The site on this target, cytochrome c oxidase assembly factor 6 from Protostomia, mixes two kinds of chemistry. A helical stretch presents aromatic rings among charged side chains, many of them arginines, and the adjoining loop adds greasy patches. A binder must cover the nonpolar surfaces without leaving nearby charges buried and unpaired.

Target sequence: MSKSVGPISGKADREKCWGARDNYWNCLSRHEEKLGKEKASEKCAELRKPYESFCSRTWVKHFDRRREYLKFRAKVESGENPLPEEKEFKISGYKPESS

Starting nanobody: QVQLVESGGGLVQPGGSLRLSCAASGFTFSDYSSNWYRQVPGQGLEWVTSIFTGGSIEYADSVKGRFTVSRDNPKSTVSLQMNSLKPEDTGVYYCMALNEDNVPIPHWGQGTQVTVSS

The predicted pose of the binder on its target:
């Protein structure tokens, strides 16, 4: 007798979504440092298609924002400037800069 | 006009508790994630916890089970309850608001000192 299953038992669907997300994220990470964000996105466009297909629109929007957040967090913790090159990174009470 | 002001820091013994608060003004608080970072003496910034606009919460492994973050959108405040404090938790704690966008732009507070020592 098969059980009716809810969001928790959607494991196979989540794994397809997460797998496609990770393939796309890995492609972006391989290219962004050399080519910049726009050209890396172009290089990875074919991997974005299954990501958008297997993940709901809400999940795609969520994961796109989460990747940017994770990159920001990683740069802050490494001492790198997490902002675009033209913007200065400042923390009003924190003095991280050497001069 | 954007401002974040942390409070609640102080000196506490190991095993003790503190509650930090962060009051925000000058922006639409509910559109931003709320984040806590700390700077341990002699080190860079370490991420502690985040509350995202959708309400999900993440904690650094080093604070899971001991720290609880909460947020009051009508009052534009975020709080960090810190229990079972250890000397390793000593540092300056910064509140940060980050717009959830493809180009994240942060707003930082000035920090509050937490010292865990006998």
């Amino acid at each position: 007798m098969s059980k009716s299953v809810g969001p928790i038992s959607g494991k196979a669907d989540r794994e397809k979504c997460w797998g496609a997300r990770d393939n796309y994220w890995n492609c972006l990470s391989r290219h962004e440092e050399k080519l910049g964000k726009e050209k890396a996105s172009e290089k990875c466009a074919e991997l974005r298609k299954p990501y958008e297909s297997f993940c709901s629109r809400t999940w795609v929007k969520h994961f796109d924002r989460r990747r940017e957040y994770l990159k920001f967090r990683a740069k802050v913790e490494s001492g790198e400037n997490p902002l675009p090159e033209e913007k200065e990174f400042k923390i009003s009470g924190y003095k991280p800069e050497s001069s | 006009q954007v401002q974040l002001v942390e409070s609640g820091g102080g000196l506490v013994q190991p095993g003790g508790s503190l509650r930090l608060s962060c009051a925000a003004s000058g922006f639409t608080f509910s559109d931003y994630s709320s984040n806590w970072y700390r700077q341990v003496p002699g080190q860079g910034l370490e991420w502690v916890t985040s509350i995202f606009t959708g309400g999900s919460i993440e904690y650094a492994d080093s604070v899971k089970g001991r720290f609880t973050v909460s947020r009051d959108n009508p009052k534009s405040t975020v709080s960090l309850q810190m229990n079972s404090l250890k000397p390793e938790d000593t540092g300056v704690y910064y509140c940060m608001a980050l717009n959830e966008d493809n180009v994240p732009i942060p707003h930082w507070g000035q920090g509050t000192q937490v010292t865990v020592s006998s």

The structures and binding outcomes here all come from modeling, so each is a prediction and none is a measurement. Numbering runs sequentially along each chain, without an antibody scheme. Every round alters the nanobody and is compared with the template, the best design so far.

## Round 1

The changes are N to D at position 35, F to P at 52 and I to W at 105. F52, in CDR2, packs against the target's R66 and Y69, while N35 and I105 only graze its Y69 and K87, respectively. Predicted affinity decreases sharply, and the starting design remains the template. No reliable bound structure emerges. Proline removes a ring and constrains the backbone, but any of the changes could be responsible.

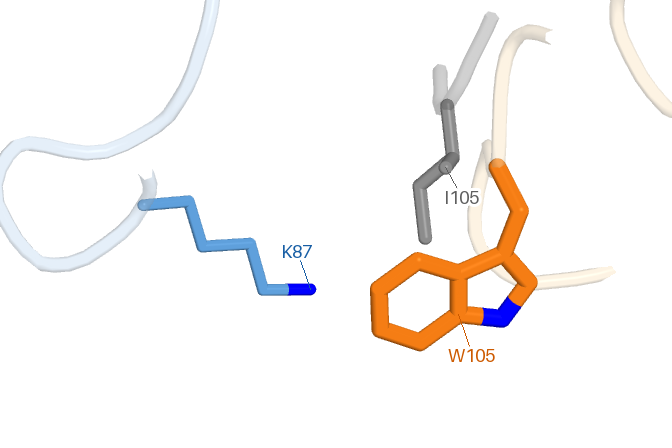
I to W at 105, overlaid near target K87, with the old side chain gray, the new one orange and target residues blue. The close-ups each come from a single predicted structure, whose polar contacts are dashed; the discussion ignores those that don't recur across predictions.

## Round 2

F becomes Y at position 52, and E becomes Q at 58. F52 lies against the target's R66 and Y69, and E58 forms salt bridges with its R66 and R73. The pair is predicted to weaken binding greatly and is dropped. The model cannot place the variant with confidence. Glutamine keeps glutamate's shape without its charge, a plausible cost beside arginines, though the added hydroxyl may also interfere.

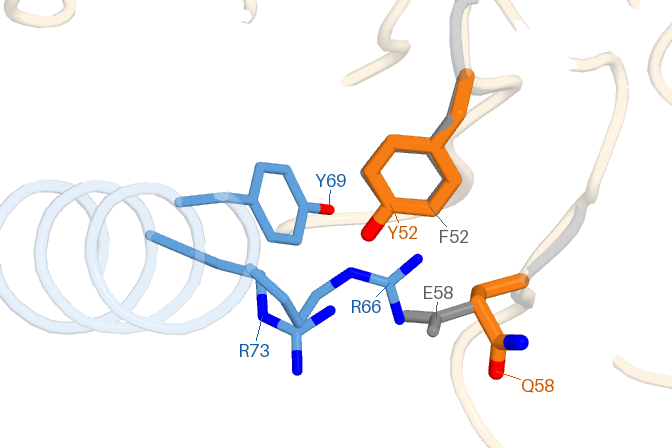
F to Y at 52 and E to Q at 58, overlaid near target R66, Y69 and R73.

## Round 3

This round combines F to I at position 52, M to F at 96 and D to H at 101. F52 covers target R66 and Y69, M96 rests on target F72, and D101 brushes target E68. The variant is far inferior by the score, so the template stays. Its binding geometry is uncertain. A rigid ring at 96 might crowd a space that flexible methionine fits.

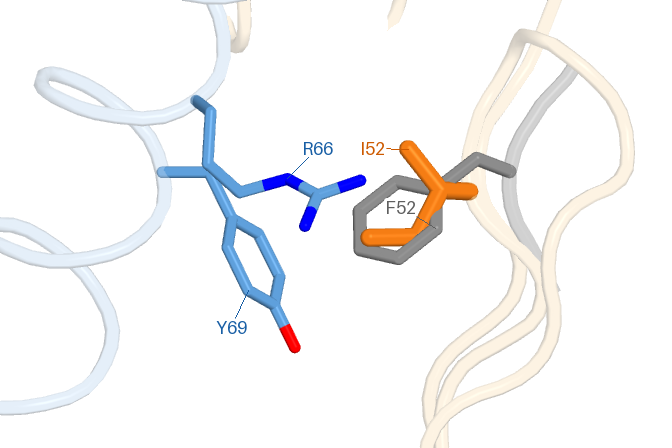
F to I at 52, overlaid near target R66 and Y69.

## Round 4

The changes are F to K at position 52, S to K at 56 and N to D at 102. Besides F52's packing on target R66 and Y69, S56 lightly touches R66, and N102 skims target K37 and E68. By the model, this design is much less likely to bind, and it is set aside. It has no dependable pose, but placing lysines beside an arginine could well cause repulsion.

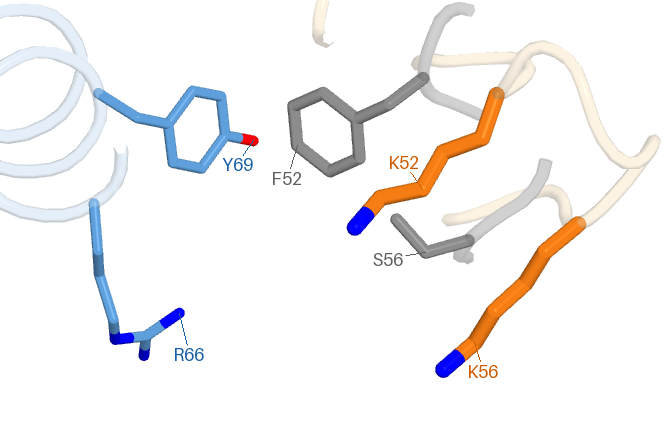
F to K at 52 and S to K at 56, with target R66 and Y69.

## Round 5

F to I at position 52 comes with L to T at 98. The old residues pack on the target's helix, F52 on R66 and Y69 and L98 on F72. Binding is predicted to be far worse, and neither change is kept. No convincing complex forms in the model. Both replacements are smaller and branch near the backbone, so they may not reach those surfaces.

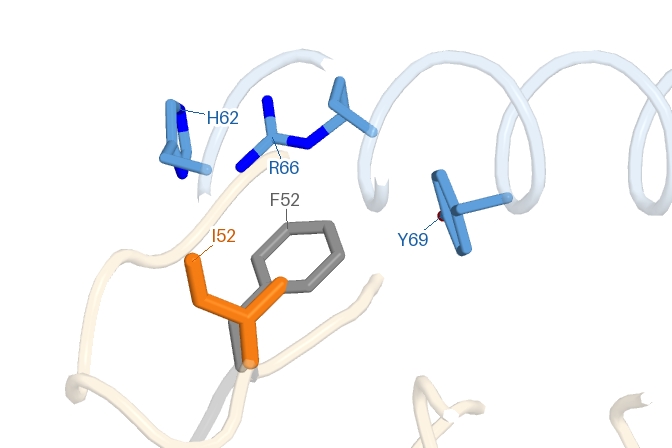
F to I at 52, overlaid near target H62, R66 and Y69.

## Round 6

Here E becomes Y at position 58, E becomes D at 100, and V becomes Q at 103. E58 pairs with target R66 and R73, E100 grazes target R65, and V103 sits on target P84. Predicted affinity falls steeply, leaving the template in place. The pose is unresolved. Losing a paired charge and making a greasy contact polar are both possible causes.

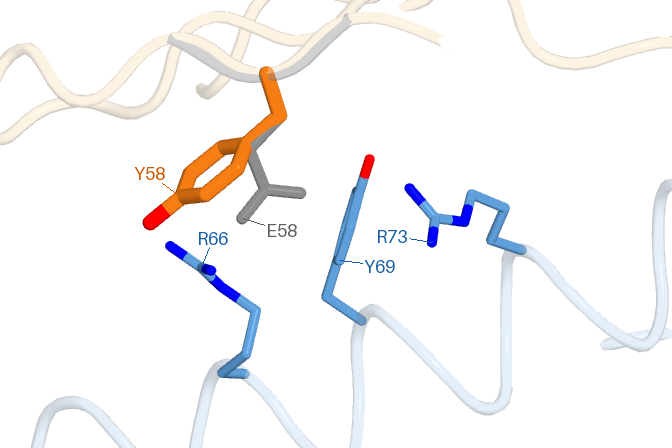
E to Y at 58, overlaid near target R66, Y69 and R73.

## Round 7

F to I at position 52 is now joined by P to E at 104. F52 contacts target R66 and Y69, and P104, in CDR3, lies on target F72. The result is much inferior by the score and is discarded. With no trustworthy structure, one can only suggest that a carboxylate is a poor partner for the face of F72, or that the ring at 52 is missed.

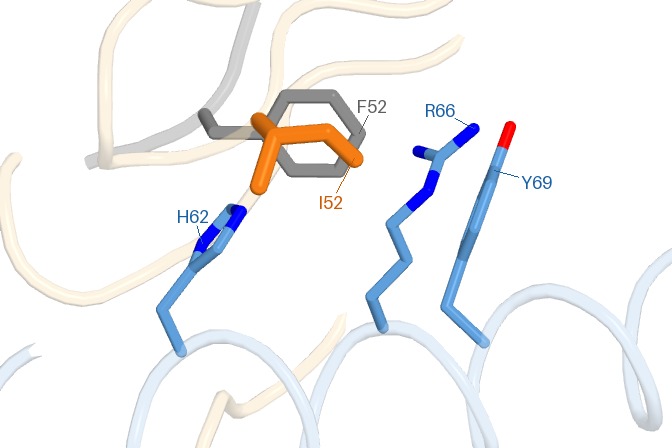
F to I at 52, with target H62, R66 and Y69.

## Round 8

The changes are E to Y at position 58, N to D at 102 and P to L at 104. On the target, E58 bridges R66 and R73, N102 brushes K37 and E68, and P104 meets F72. Together they are predicted to weaken binding severely, so the template holds. The model settles on no pose. As in rounds 2 and 6, removal of the acid at 58 is a suspect, though never tested alone.

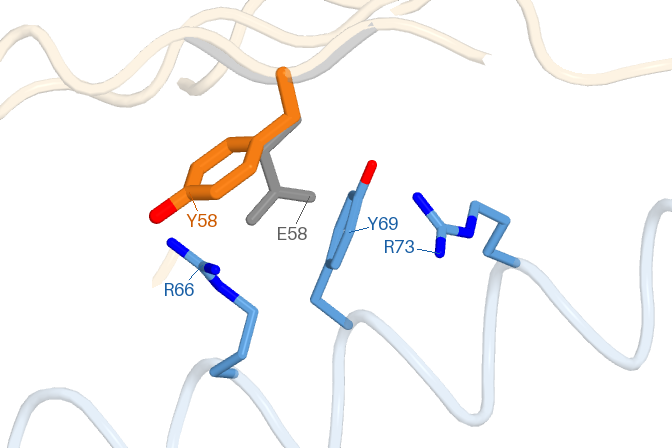
E to Y at 58, overlaid beside target R66, Y69 and R73.

## Round 9

N becomes K at position 35, and F becomes G at 52. N35 just reaches target Y69, which F52 packs against along with R66. The model finds the variant far less likely to bind, and it goes no further. Its placement is unreliable. Glycine would strip cover from Y69, while lysine would bring positive charge toward an already basic helix.

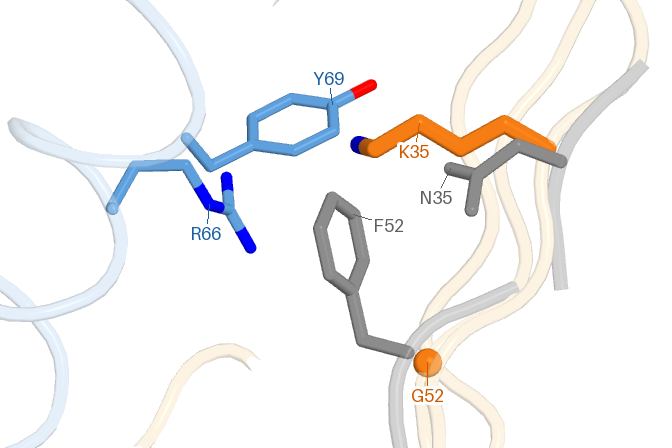
F to G at 52 and N to K at 35, overlaid near target R66 and Y69.

## Round 10

This round tries E to D at position 100 and P to G at 104. E100 has a marginal contact with target R65, and P104 packs on target F72. Predicted affinity decreases greatly, and the template is unchanged. No clear complex is available to explain it. A shorter acid may fall short of R65, or glycine may loosen CDR3 with nothing to compensate.

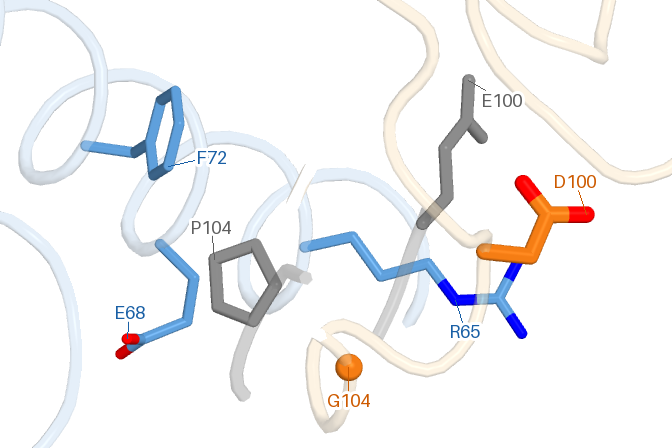
P to G at 104 and E to D at 100, overlaid near target R65, E68 and F72.

## Round 11

The changes are F to Y at position 52, V to F at 103 and P to Y at 106. F52 meets target R66 and Y69, V103 target P84, and P106 target F72 and L83. This design is predicted to bind much worse and is not retained. The model cannot position it reliably. Every replacement adds bulk, so crowding is possible, though its location is unknown.

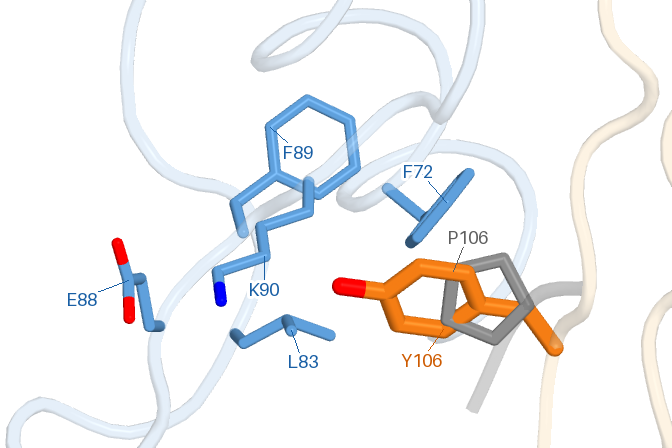
P to Y at 106, overlaid near target F72, L83 and F89.

## Round 12

F becomes L at position 52, E becomes P at 100, and D becomes T at 101. F52 rests on target R66 and Y69, while the acids lightly touch target R65 and E68, respectively. By the score the variant is far inferior, so the template stands. There is no firm pose. The design gives up both an aromatic ring and negative charge, either of which may matter near arginines.

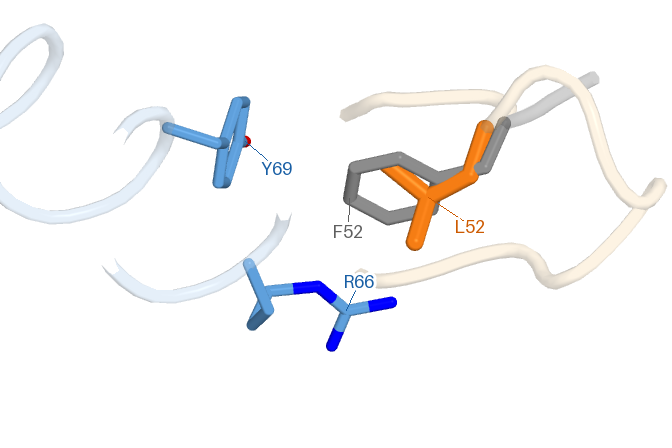
F to L at 52, overlaid near target R66 and Y69.

## Round 13

This round makes N to D at position 35, L to I at 98 and I to P at 105. L98 packs on target F72, and N35 and I105 skim target Y69 and K87, respectively. The set is predicted to weaken binding greatly and is abandoned. Contacts cannot be assigned with confidence. Isoleucine preserves greasiness but alters shape, and proline could bend CDR3 away from the site.

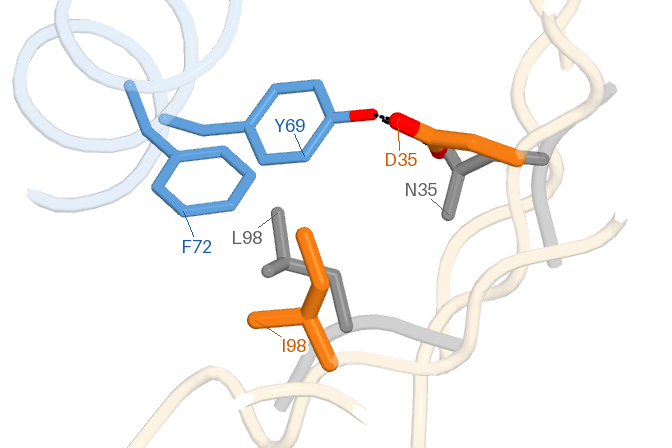
L to I at 98 and N to D at 35, with target Y69 and F72.

## Round 14

The changes are N to D at position 99 and P to H at 106. N99 has no persistent target contact, while P106 lies against target F72 and L83. Predicted affinity decreases, and the template is kept.

D99 also stays clear of the target, and H106 retains F72 but loses L83. The binder's E100 gains a salt bridge to target R65, and its V103 reaches target E68 and F72. However, binder Q39 loses its hydrogen bond and packing with target Y94, and binder F52 leaves R66. The gains around CDR3 apparently do not repay losses elsewhere.

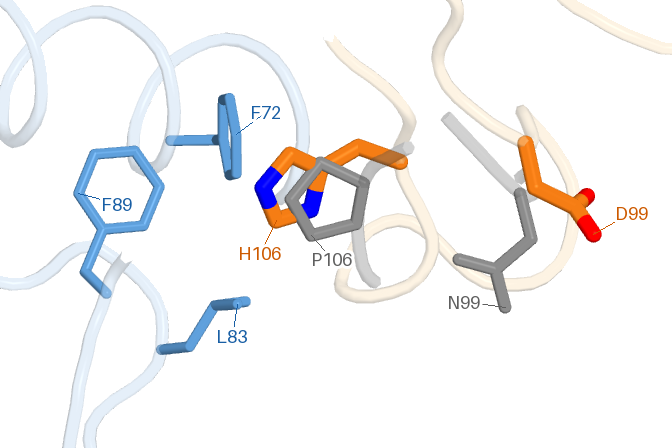
P to H at 106 and N to D at 99, with target F72, L83 and F89.

## Round 15

F to L at position 52 is paired with D to R at 101. F52 packs on target R66 and Y69, and D101 grazes target E68. The variant is much less likely to bind, by the model, and is dropped. It has no credible pose. Leucine lacks a flat aromatic face, and the new arginine may be repelled by target R65. Every replacement of F52 so far has fared badly, though always alongside other changes.

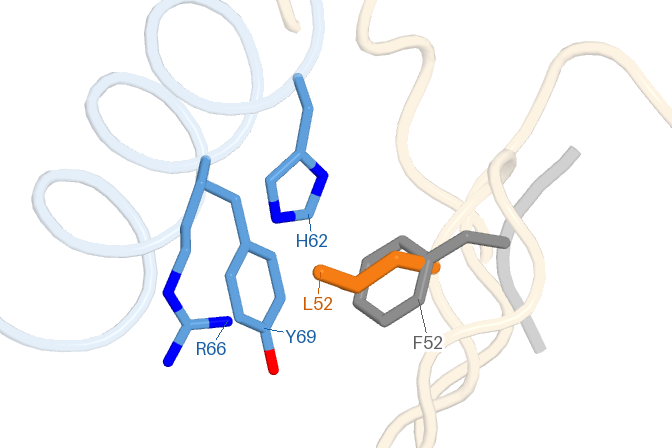
F to L at 52, with target H62, R66 and Y69.

## Round 16

The changes are L to Y at position 98, P to G at 104 and P to N at 106. All the old residues pack on target F72, and P106 also meets target L83. The combination is predicted to strengthen binding and becomes the template.

Y98 spans target Y69 and F72. N106 keeps contact with F72, while G104 only brushes target L83 and P84. The binder's N35 and Y37 now hydrogen-bond to Y69, with N35 also packing on it, although binder E58 loses its salt bridge to target R73. Fuller enclosure of Y69 is a likely source of the gain, but no single change can be credited. Glycine at 104 also appeared in round 10, so its company evidently matters.

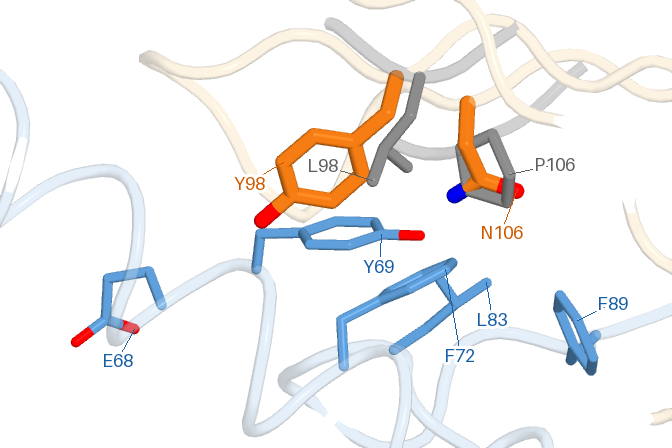
P to N at 106 and L to Y at 98, with target Y69, F72 and L83.

## Round 17

E becomes K at position 58, and Y returns to L at 98. In the template, E58 pairs with target R66, and Y98 covers target Y69 and F72. This variant is predicted to bind far worse, so the round 16 template remains.

The nanobody shifts on the target. K58 lies against target V76 and E77, L98 touches only F72, and binder N35 and Y37 lose their hydrogen bonds to Y69. New packing by binder Y37 on target L83, and by W47 on target V76 and P82, does not appear to compensate. Charge reversal and the lost ring may both help dislodge the binder.

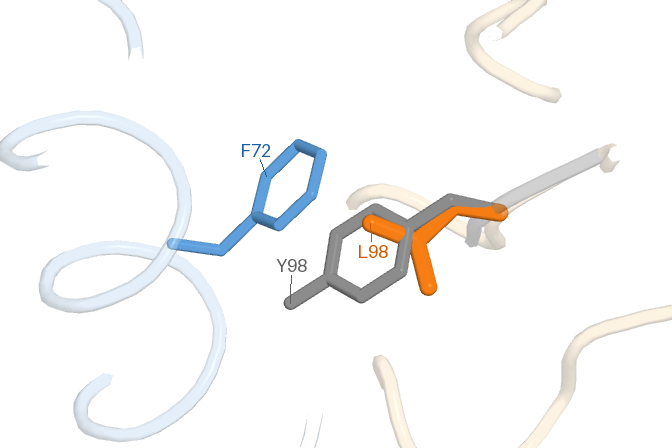
Y to L at 98 near target F72, with the old binder overlaid on the new pose.

## Round 18

The changes are V to Y at position 103 and G to V at 104. V103 currently packs on target F72 and P84, while G104 skims target L83 and P84. Predicted affinity increases, and both changes pass into the template.

Y103 keeps the old contacts and adds L83, and V104 packs against target P84 and K87. Binder Y98 gains a hydrogen bond to the backbone of target Y69, while binder W108 loses contact with F72. Together, the larger side chains probably fill more of the space between the target's helix and loop.

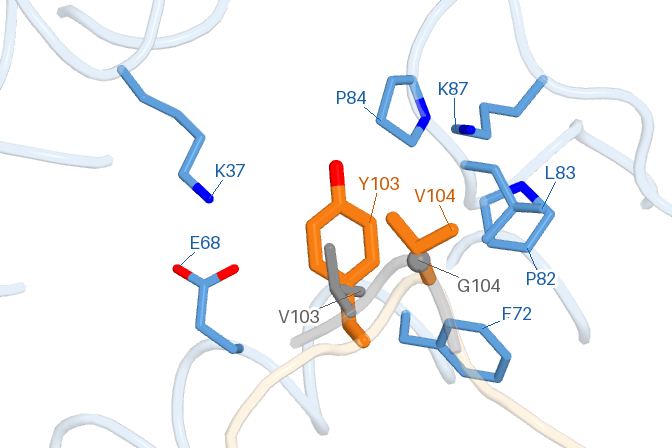
V to Y at 103 and G to V at 104, with target F72, L83, P84 and K87.

## Round 19

This round makes S to D at position 50, D to Y at 101 and Y to W at 103. S50 hydrogen-bonds to target Y69, D101 now forms a salt bridge with target R65, and Y103 packs on target F72, L83 and P84. The variant is far inferior by the score, and the round 18 template stays.

D50 keeps the hydrogen bond, packs on Y69 and pairs with target R73. Y101 merely packs on R65, and W103 leaves the loop to lie on target E68, Y69 and F72. Binder N35 and F52 stop packing on Y69, and binder Y37 loses its hydrogen bond there. The disturbance around Y69, with the lost loop contacts and R65 pairing, probably outweighs the new salt bridge.

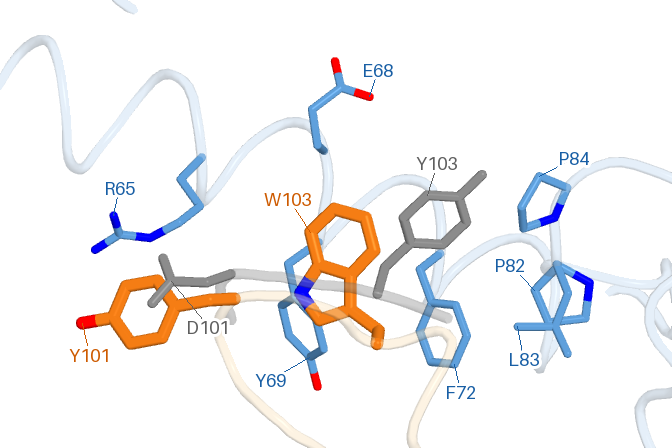
Y to W at 103 and D to Y at 101, with target R65, Y69, F72, L83 and P84.

## What the predictions favor

The best design is that of round 18, carrying Y98, Y103, V104 and N106. It is predicted to bind far better than the start, with moderate confidence in the modeled interface.

Final nanobody: QVQLVESGGGLVQPGGSLRLSCAASGFTFSDYSSNWYRQVPGQGLEWVTSIFTGGSIEYADSVKGRFTVSRDNPKSTVSLQMNSLKPEDTGVYYCMAYNEDNYVINHWGQGTQVTVSS

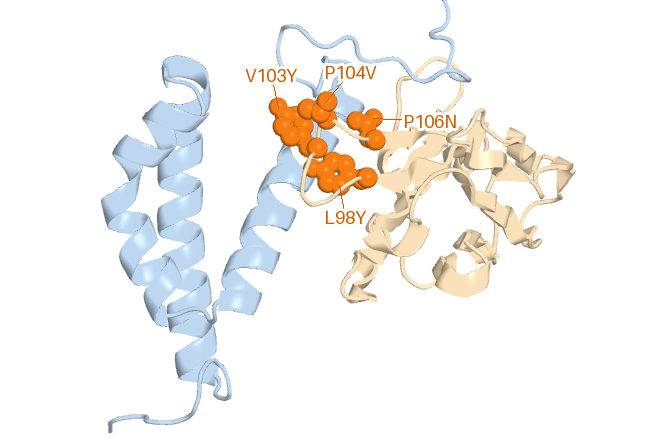
The final complex, with the target pale blue, the binder pale orange and side chains that differ from the start as orange spheres.

The predictions favor surrounding the target's Y69 and F72. Around Y69, the binder places hydrogen-bonding side chains at 35, 37 and 50 and aromatic rings at 52 and 98. F72 is covered by the binder's M96, Y98, Y103 and N106. Tyrosine at 103 and a compact nonpolar residue at 104 extend this packing to the target's L83, P84 and K87.

The target's arginines are best met by acids, at binder position 58 for R66 and at 100 and 101 for R65. The framework supplies further packing, with binder L45, Y94 and W108 together covering target V76, F89, I91 and Y94.

Because the changes always came in groups, the cautions are tentative. The predictions argue against replacing the binder's F52, removing its acid at 58, putting positive charge near the target's arginines, or adding bulk that trades the contacts around Y69 for new ones.